The target is a DUF5615 domain-containing protein from the Bacteroidota/Chlorobiota group.

Target sequence: MKILFDANLSYRLVKKLAEIYPECLHVNRTGLPIPAIDRDIWDWGEKNDCIIVTNDEDFLNLSIQLGAPPKVVLLQIGNQSTTQIARILTERFEDIKALYLAEDYHVLEIF

Starting binder sequence: RPEFTLFISANVLRALREFARYFRFPGPSSEIEEEARALAEELPEEERADFRRQVRRLLRRYRDARERRQ

Predicted structure:
């Protein structure tokens, strides 16, 4: 299960979450231009079998228009520290795994 | 406090795609409401509340985007 963190989330999440999400990656380490446009992030995530983790509702809009894959975890939790985001993603591991395995769910919203 | 989670189904997302056509069409709000109601009726009952919540989210984003352009 590969996690791709959107540019709006700290690249420090990769190190904090490496034990529970050993294949997680930040968009700045994909080889895409910096800054990457949302559609290129979407297409990269599809090609590389990623779940996109983001706080940007534009990725919900992409899921509406294009459908999975990739699947999306949408964080609507306000202004949280990187440590708190890492805590939430750790605590919700089983929900994110359920999203990964689901045939009929494409987005998990956390709020 | 613990965070809440909501899984969004492929059925709801497909219905939202059909509804989103009305973002790009400047019509009366009664037509937008009628389309939302018709699409909700095509969903399983247990998914209708989720669909209506997402419709309200889309309409809020549309309104905010228009205000920024003005």
């Amino acid at each position: 299960m590969k996690i791709l963190f959107d540019a709006n989330l700290s690249y420090r999440l990769v190190k904090k979450l490496a034990e529970i999400y050993p294949e997680c990656l930040h968009v700045n380490r994909t080889g895409l231009p910096i800054p990457a446009i949302d559609r290129d992030i979407w297409d990269w995530g599809e090609k590389n079998d990623c779940i996109i983790v983001t706080n940007d509702e534009d990725f919900l809009n992409l899921s509406i228009q294009l459908g999975a894959p990739p699947k999306v975890v949408l964080l609507q939790i306000g202004n949280q520290s990187t440590t708190q985001i890492a805590r939430i993603l750790t605590e919700r591991f089983e929900d994110i795994k359920a999203l990964y395995l689901a045939e009929d769910y494409h987005v998990l919203e956390i709020f | 406090r613990p965070e809440f989670t909501l899984f969004i189904s492929a059925n709801v997302l497909r219905a939202l795609r059909e509804f989103a056509r009305y973002f790009r069409f400047p019509g009366p709000s009664s037509e937008i409401e009628e389309e939302a109601r018709a699409l909700a009726e095509e969903l399983p009952e247990e998914e209708r509340a989720d669909f209506r919540r997402q419709v309200r989210r889309l309409l809020r984003r549309y309104r905010d985007a228009r205000e920024r352009r003005q």

All structures and changes in binding described here are computed, not measured.

## Mutant 1: positions 57 and 58

The starting binder, our first reference, receives R to Y at position 57 and L to P at position 58, both in its third helix. R57 packs on target E57 and L60 and forms salt bridges with E57 and E109, while L58 touches target I64. The predicted effect is a probable impairment, so the reference stays. Y57 retains the packing without the salt bridges, and P58 loses I64. Proline may also distort the helix.

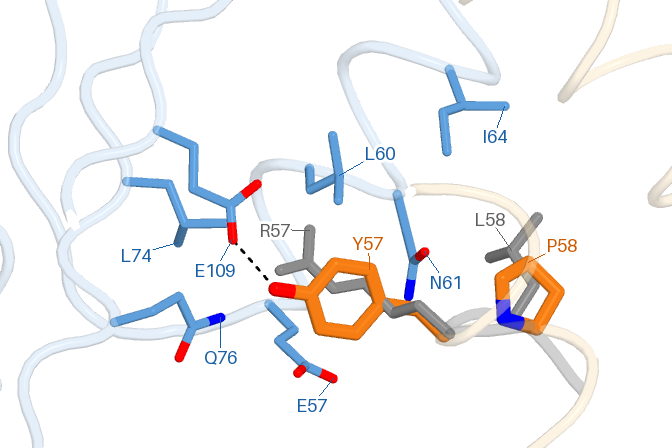
R to Y at position 57 and L to P at position 58 near target E57, L60, I64 and E109, with old side chains gray, new ones orange and target residues blue. Only one of the repeated predictions is pictured each time, with dashes for its possible hydrogen bonds; some don't hold up in repeat predictions, and the text doesn't count them.

## Mutant 2: positions 7 and 10

Next come F to Y at position 7 and A to P at position 10. F7, on the binder's strand, contacts target D95, A98, L99, Y105 and L108. A10, in the first helix, touches target H106 and hydrogen-bonds to D104, backbone to backbone. When introduced, these mutations are predicted to impair binding severely. No reliable pose emerges. Proline lacks a backbone NH to donate, and tyrosine's hydroxyl may suit the largely hydrophobic patch poorly, so either could be responsible.

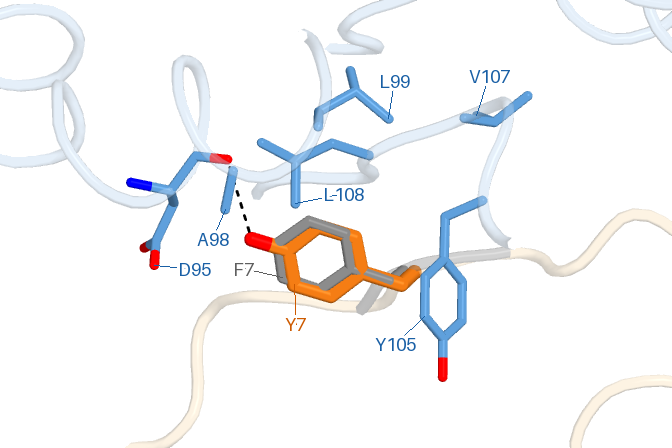
F to Y at position 7, among target D95, A98, L99, Y105 and L108.

## Mutant 3: positions 3 and 7

This mutant pairs E to P at position 3 with F to M at position 7, on that same patch. E3, in the binder's opening loop, forms a salt bridge with target R87 and touches I88, I110 and F111, but lies near the like-charged E91. Our model estimates that binding improves, and this becomes the reference. P3 keeps only a backbone hydrogen bond to target R92, and M7 keeps the patch except D95. Binder T5, L6 and I8 gain packing on target I110, F111 and E109, respectively, so flexible methionine may let the strand settle closer.

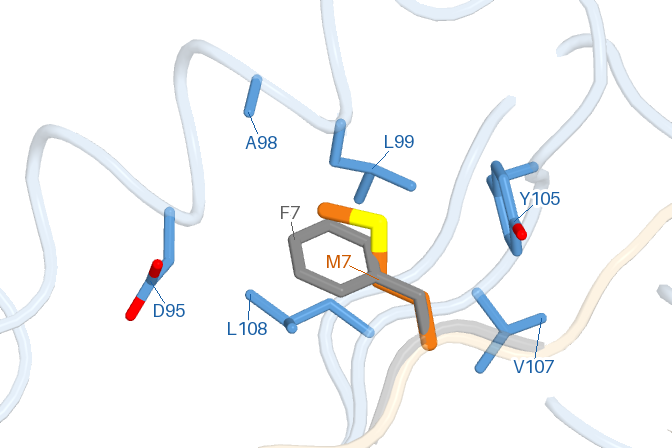
F to M at position 7, with target A98, L99, Y105 and L108.

## Mutant 4: positions 5, 16 and 17

The mutations are T to P at position 5, L to G at position 16 and R to K at position 17. Loop residue T5 rests on target R92, L108 and I110. In the first helix, L16 and R17 meet target I64, and R17 also engages Q65. The prediction is a large impairment, with no dependable pose. Glycine is a plausible culprit, since it removes a hydrophobic side chain and destabilizes helices.

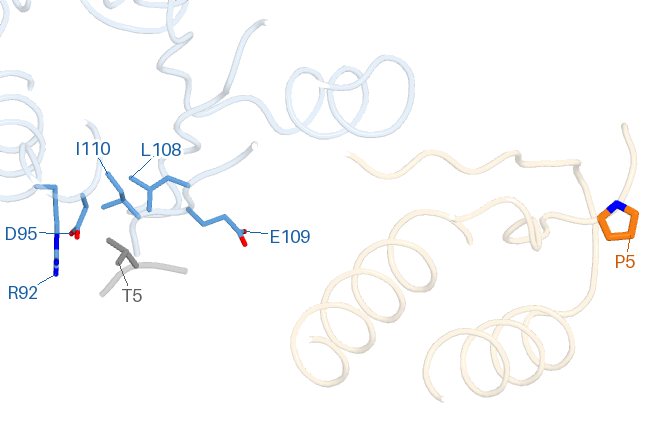
T to P at position 5, overlaid on the reference pose near target R92, L108 and I110.

## Mutant 5: positions 3 and 54

P to E at position 3 accompanies Q to R at position 54. P3 bonds to target R92 through the backbone, and Q54, in the third helix, hydrogen-bonds to target E109. The pair has no clear effect on predicted binding and is not kept. E3 recovers its salt bridge with target R87 and its unfavorable neighbor E91. R54 pairs with E109 as binder R53 lets go, apparently trading one salt bridge for another.

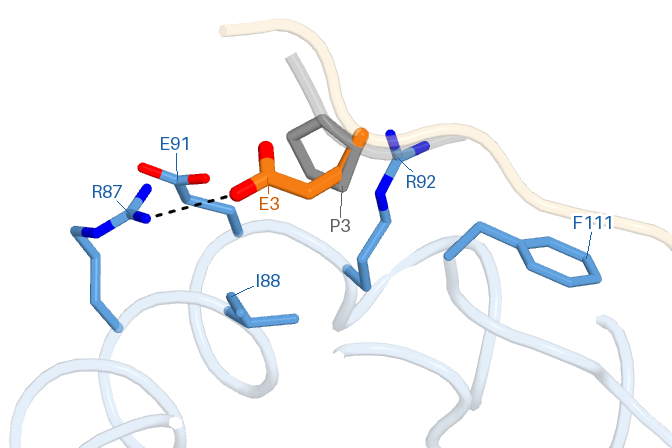
P to E at position 3, near target R87, E91, R92 and F111.

## Mutant 6: positions 5 and 57

Here we have T to D at position 5 and R to D at position 57. T5 lies against target R92, L108 and I110, and R57 against target E57 and L60. Our model estimates much weaker binding. Neither aspartate holds a contact, and binder F4 loses target F111. Negative charge probably suits neither the hydrophobic residues near position 5 nor the acidic ones near position 57.

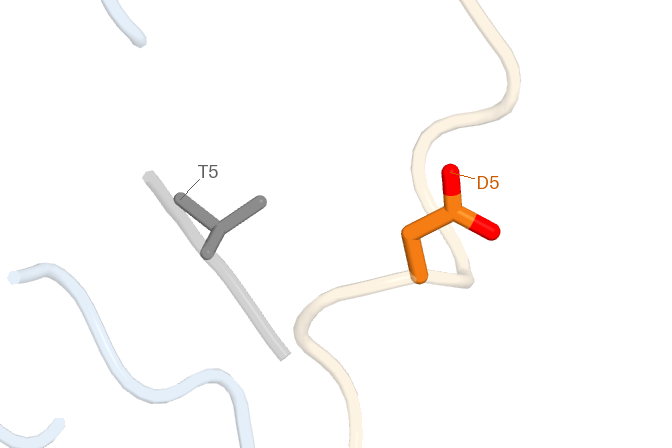
T to D at position 5, with the reference binder overlaid on the new pose and no target residue close enough to draw.

## Mutant 7: positions 53, 58 and 61

The third helix takes R to N at position 53, L to E at position 58 and R to M at position 61. R53 forms a salt bridge with target E109, L58 touches target I64, and R61 pairs with target E57 and D58. The predicted result is a major impairment. N53 and E58 make no lasting contact, and M61 only grazes E57. The helix has probably lost both its charge match with this acidic surface and a hydrophobic anchor.

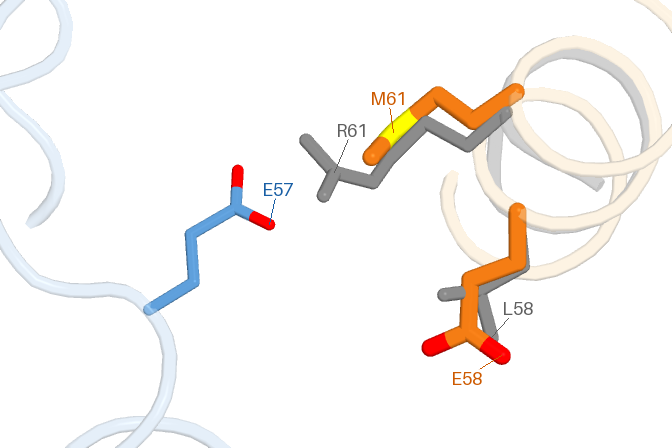
R to M at position 61 and L to E at position 58 near target E57, with the reference binder overlaid on the new pose.

## Mutant 8: positions 9 and 10

S to H at position 9 and A to N at position 10 sit where the binder's strand becomes helix. S9 touches target Y105, and A10 meets D104 and H106. These mutations are predicted to weaken binding sharply. H9 adds packing on target D104, and N10 hydrogen-bonds to E103, D104 and H106, yet binder T5, L6 and L58 lose packing. Larger residues at this corner may lever the rest of the binder out of place.

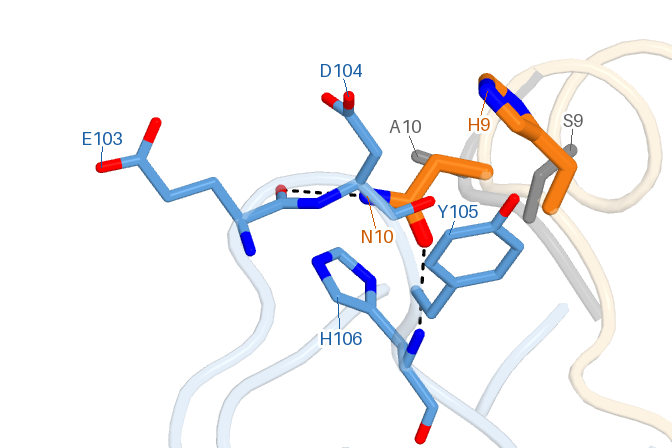
S to H at position 9 and A to N at position 10, against target E103, D104, Y105 and H106.

## Mutant 9: positions 4, 8 and 17

This mutant combines F to L at position 4, I to L at position 8 and R to Y at position 17. F4 contacts target F111, and R17 meets target I64 and Q65. I8 pairs with the backbone of target H106 and V107 and packs on V107 and E109. Our model estimates a steep loss of binding and finds no trustworthy pose. Leucine favors strands less than isoleucine does, which may matter, but the cause cannot be singled out.

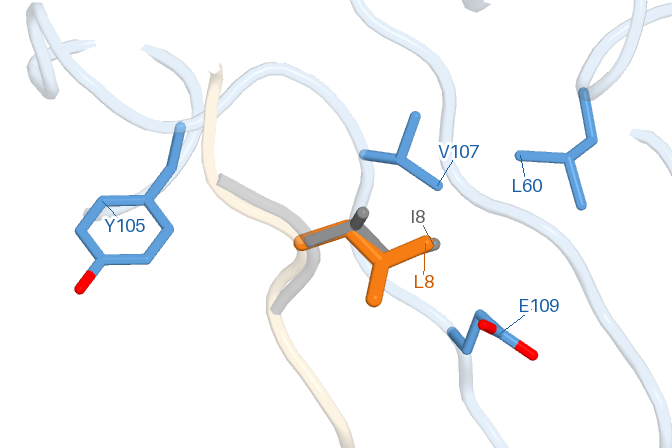
I to L at position 8, near target L60, Y105, V107 and E109.

## Mutant 10: positions 5, 6 and 17

T to P at position 5 and R to K at position 17 return, now with L to V at position 6. T5 touches target R92, L108 and I110, and R17 touches I64 and Q65. L6 pairs with the backbone of target E109 and packs on F111. The prediction is a probable improvement, giving a new reference. V6 and K17 preserve their predecessors' contacts, while P5 keeps only R92. The loop rearranges, with binder P2 replacing F4 on target F111. Valine's strand preference and proline's rigidity may help preorganize this segment. The result also points to G16 as the problem in mutant 4.

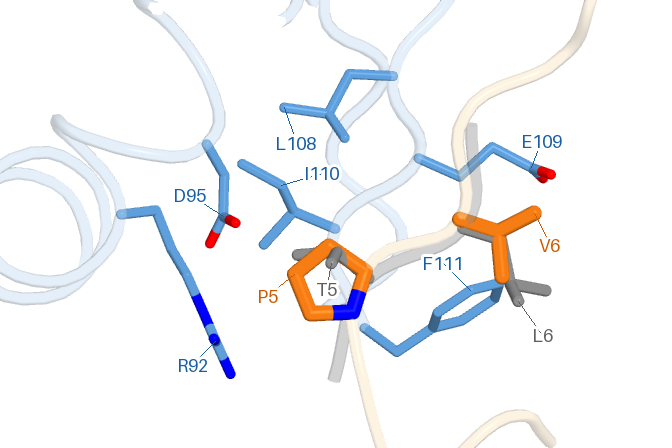
T to P at position 5 and L to V at position 6, beside target R92, E109 and F111.

## Mutant 11: positions 13 and 16

The first helix receives L to V at position 13 and L to I at position 16. Both leucines rest on target I64, and L13 also reaches H106 and V107. Together, the mutations greatly impair predicted binding. I16 still touches I64, but V13 loses V107, and binder K17 stops packing on target I64 and Q65. These beta-branched residues probably lack leucine's reach and fit the helix less well.

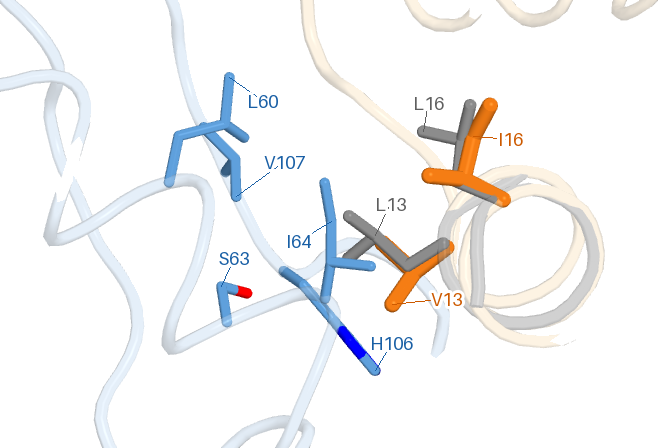
L to V at position 13 and L to I at position 16, near target I64, H106 and V107.

## Mutant 12: positions 11 and 18

N to R at position 11 and E to A at position 18 alter first-helix residues with no persistent target contact. Our model estimates essentially unchanged binding, and the reference stands. R11 just brushes target Y105 and A18 touches nothing on the target, so both positions appear peripheral.

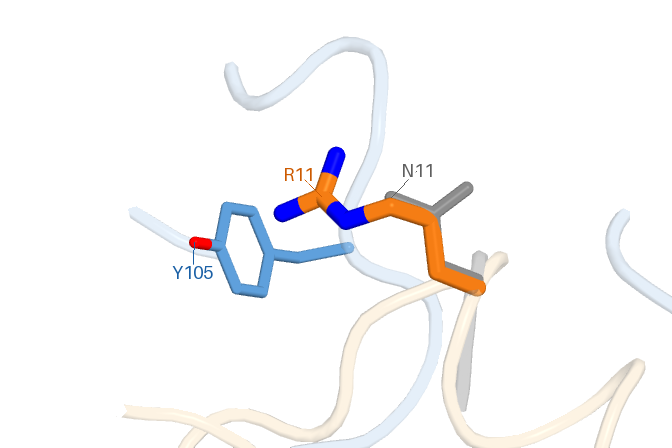
N to R at position 11, beside target Y105.

## Mutant 13: positions 4, 20 and 54

The mutations are F to D at position 4, A to S at position 20 and Q to L at position 54. F4 now only skims target F111, A20 skims Q65, and Q54 hydrogen-bonds to E109. The prediction is a probable improvement, and this mutant becomes the reference. S20 gains a hydrogen bond to target Q65, and binder P3 settles on F111. D4 stays marginal, and L54 lightly touches target L60 and E109. The new bond and a more hydrophobic position 54 may both contribute, though neither is tested alone.

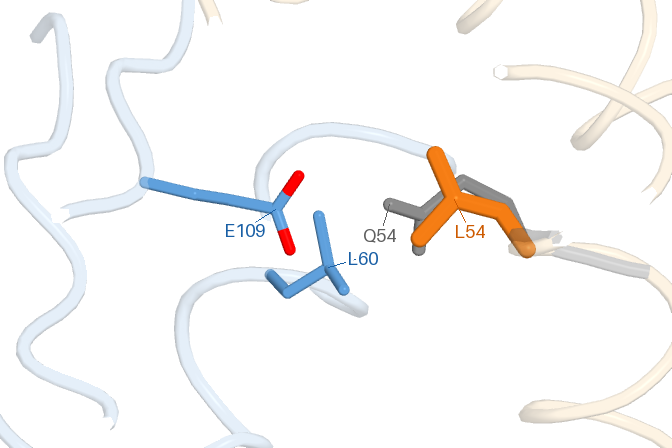
Q to L at position 54, near target L60 and E109.

## Mutant 14: positions 16 and 69

L to G at position 16 is paired with R to A at position 69. L16 packs on target I64, while R69, at the end of the third helix, has no stable target contact. These mutations are predicted to impair binding heavily, and no credible pose results. With position 69 off the interface, glycine is again the likelier cause.

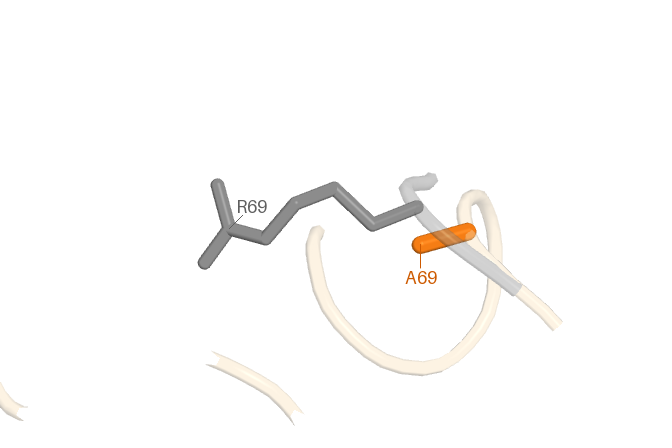
R to A at position 69, overlaid on the reference pose, with no target residue close enough to draw.

## Mutant 15: positions 1, 16 and 67

L to G at position 16 now comes with R to N at position 1 and E to R at position 67. Of the old residues, only L16 holds a target contact, on I64. Our model estimates far weaker binding. The pose shifts, and both G16 and binder L58 lose I64. L16 probably supports the whole hydrophobic cluster around that target residue.

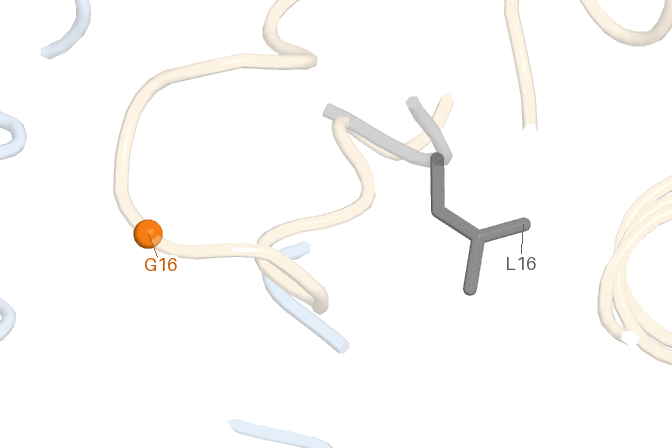
L to G at position 16, with the reference binder overlaid on the new pose and no target residue close enough to draw.

## Mutant 16: positions 3, 17 and 53

This mutant carries P to E at position 3, K to R at position 17 and R to Y at position 53. P3 touches target F111, K17 meets I64 and Q65, and R53 pairs with E109. The predicted effect is a probable impairment. E3 and R17 keep the packing, but R17 lacks the hydrogen bond to the Q65 backbone, and Y53 makes no sustained contact. Since E3 and R17 both appear in earlier references, the lost salt bridge is the leading suspect.

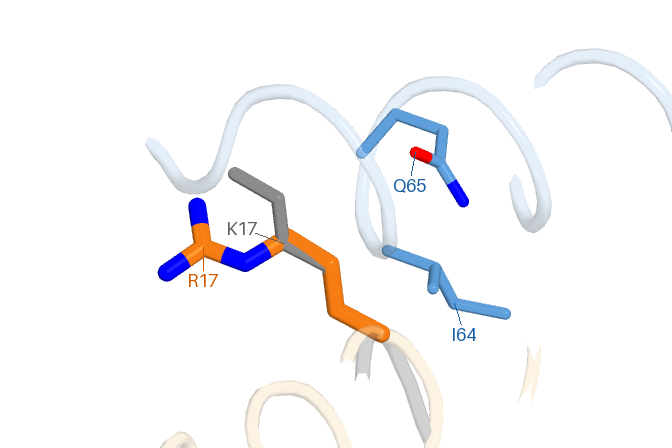
K to R at position 17, beside target I64 and Q65.

## Mutant 17: positions 1 and 57

R to N at position 1 joins R to S at position 57. R1 has no regular target contact, whereas R57 forms salt bridges with target E57 and E109 and hydrogen-bonds to Q76. The pair leaves predicted binding about the same and is not kept. S57 only grazes E57, and the contacts do not explain why this costs so little. R57 appears dispensable, which makes P58 the likelier liability in mutant 1.

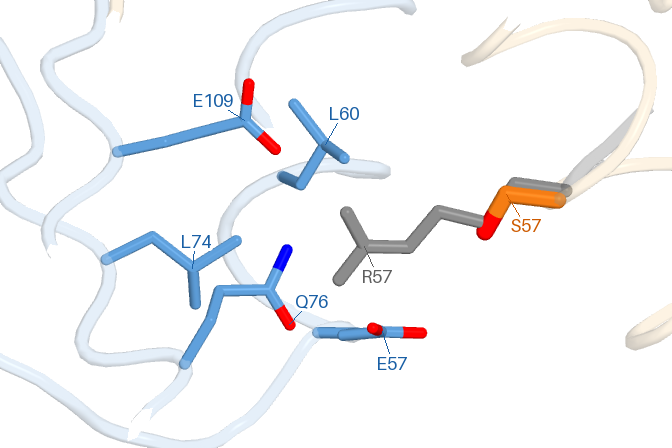
R to S at position 57, near target E57, L60, Q76 and E109.

## What the predictions favor

The best design is mutant 13, which includes the mutations of mutants 3 and 10. It has a confidently modelled interface and is predicted to bind far better than the starting binder.

Final sequence: RPPDPVMISANVLRALKEFSRYFRFPGPSSEIEEEARALAEELPEEERADFRRLVRRLLRRYRDARERRQ

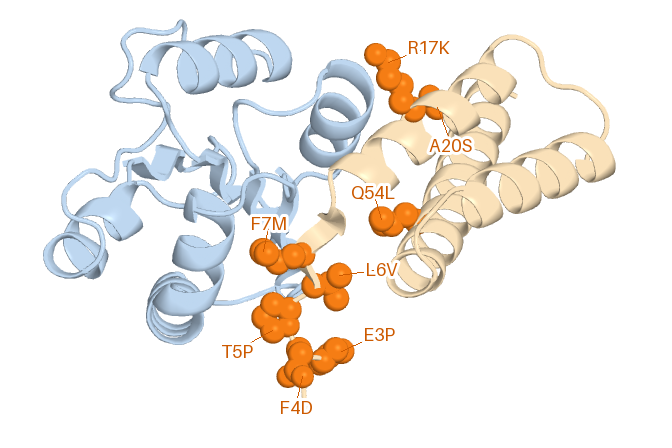
The final complex, with the target pale blue, the binder pale orange and side chains that differ from the start as orange spheres.

The predictions favor a binder strand that pairs with the target backbone from H106 to E109, with beta-branched V6 and I8 flanking a flexible, hydrophobic M7 on target L99, Y105 and L108. Binder positions 9 and 10 do best small, and the loop before the strand accepts prolines at 3 and 5.

Target I64 calls for hydrophobic partners, best supplied by leucines at binder positions 13, 16 and 58, with K17 and S20 hydrogen-bonding to target Q65. Target E57, D58 and E109 appear to favor positive charge, supplied by binder R53 and R61, while position 57 tolerates serine.

The mutations to avoid, though each was tried only in combination, are glycine at binder position 16, beta-branched replacements at 13 and 16, larger residues at 9 and 10, proline at 10 or 58, and acidic residues at 5, 57 or 58.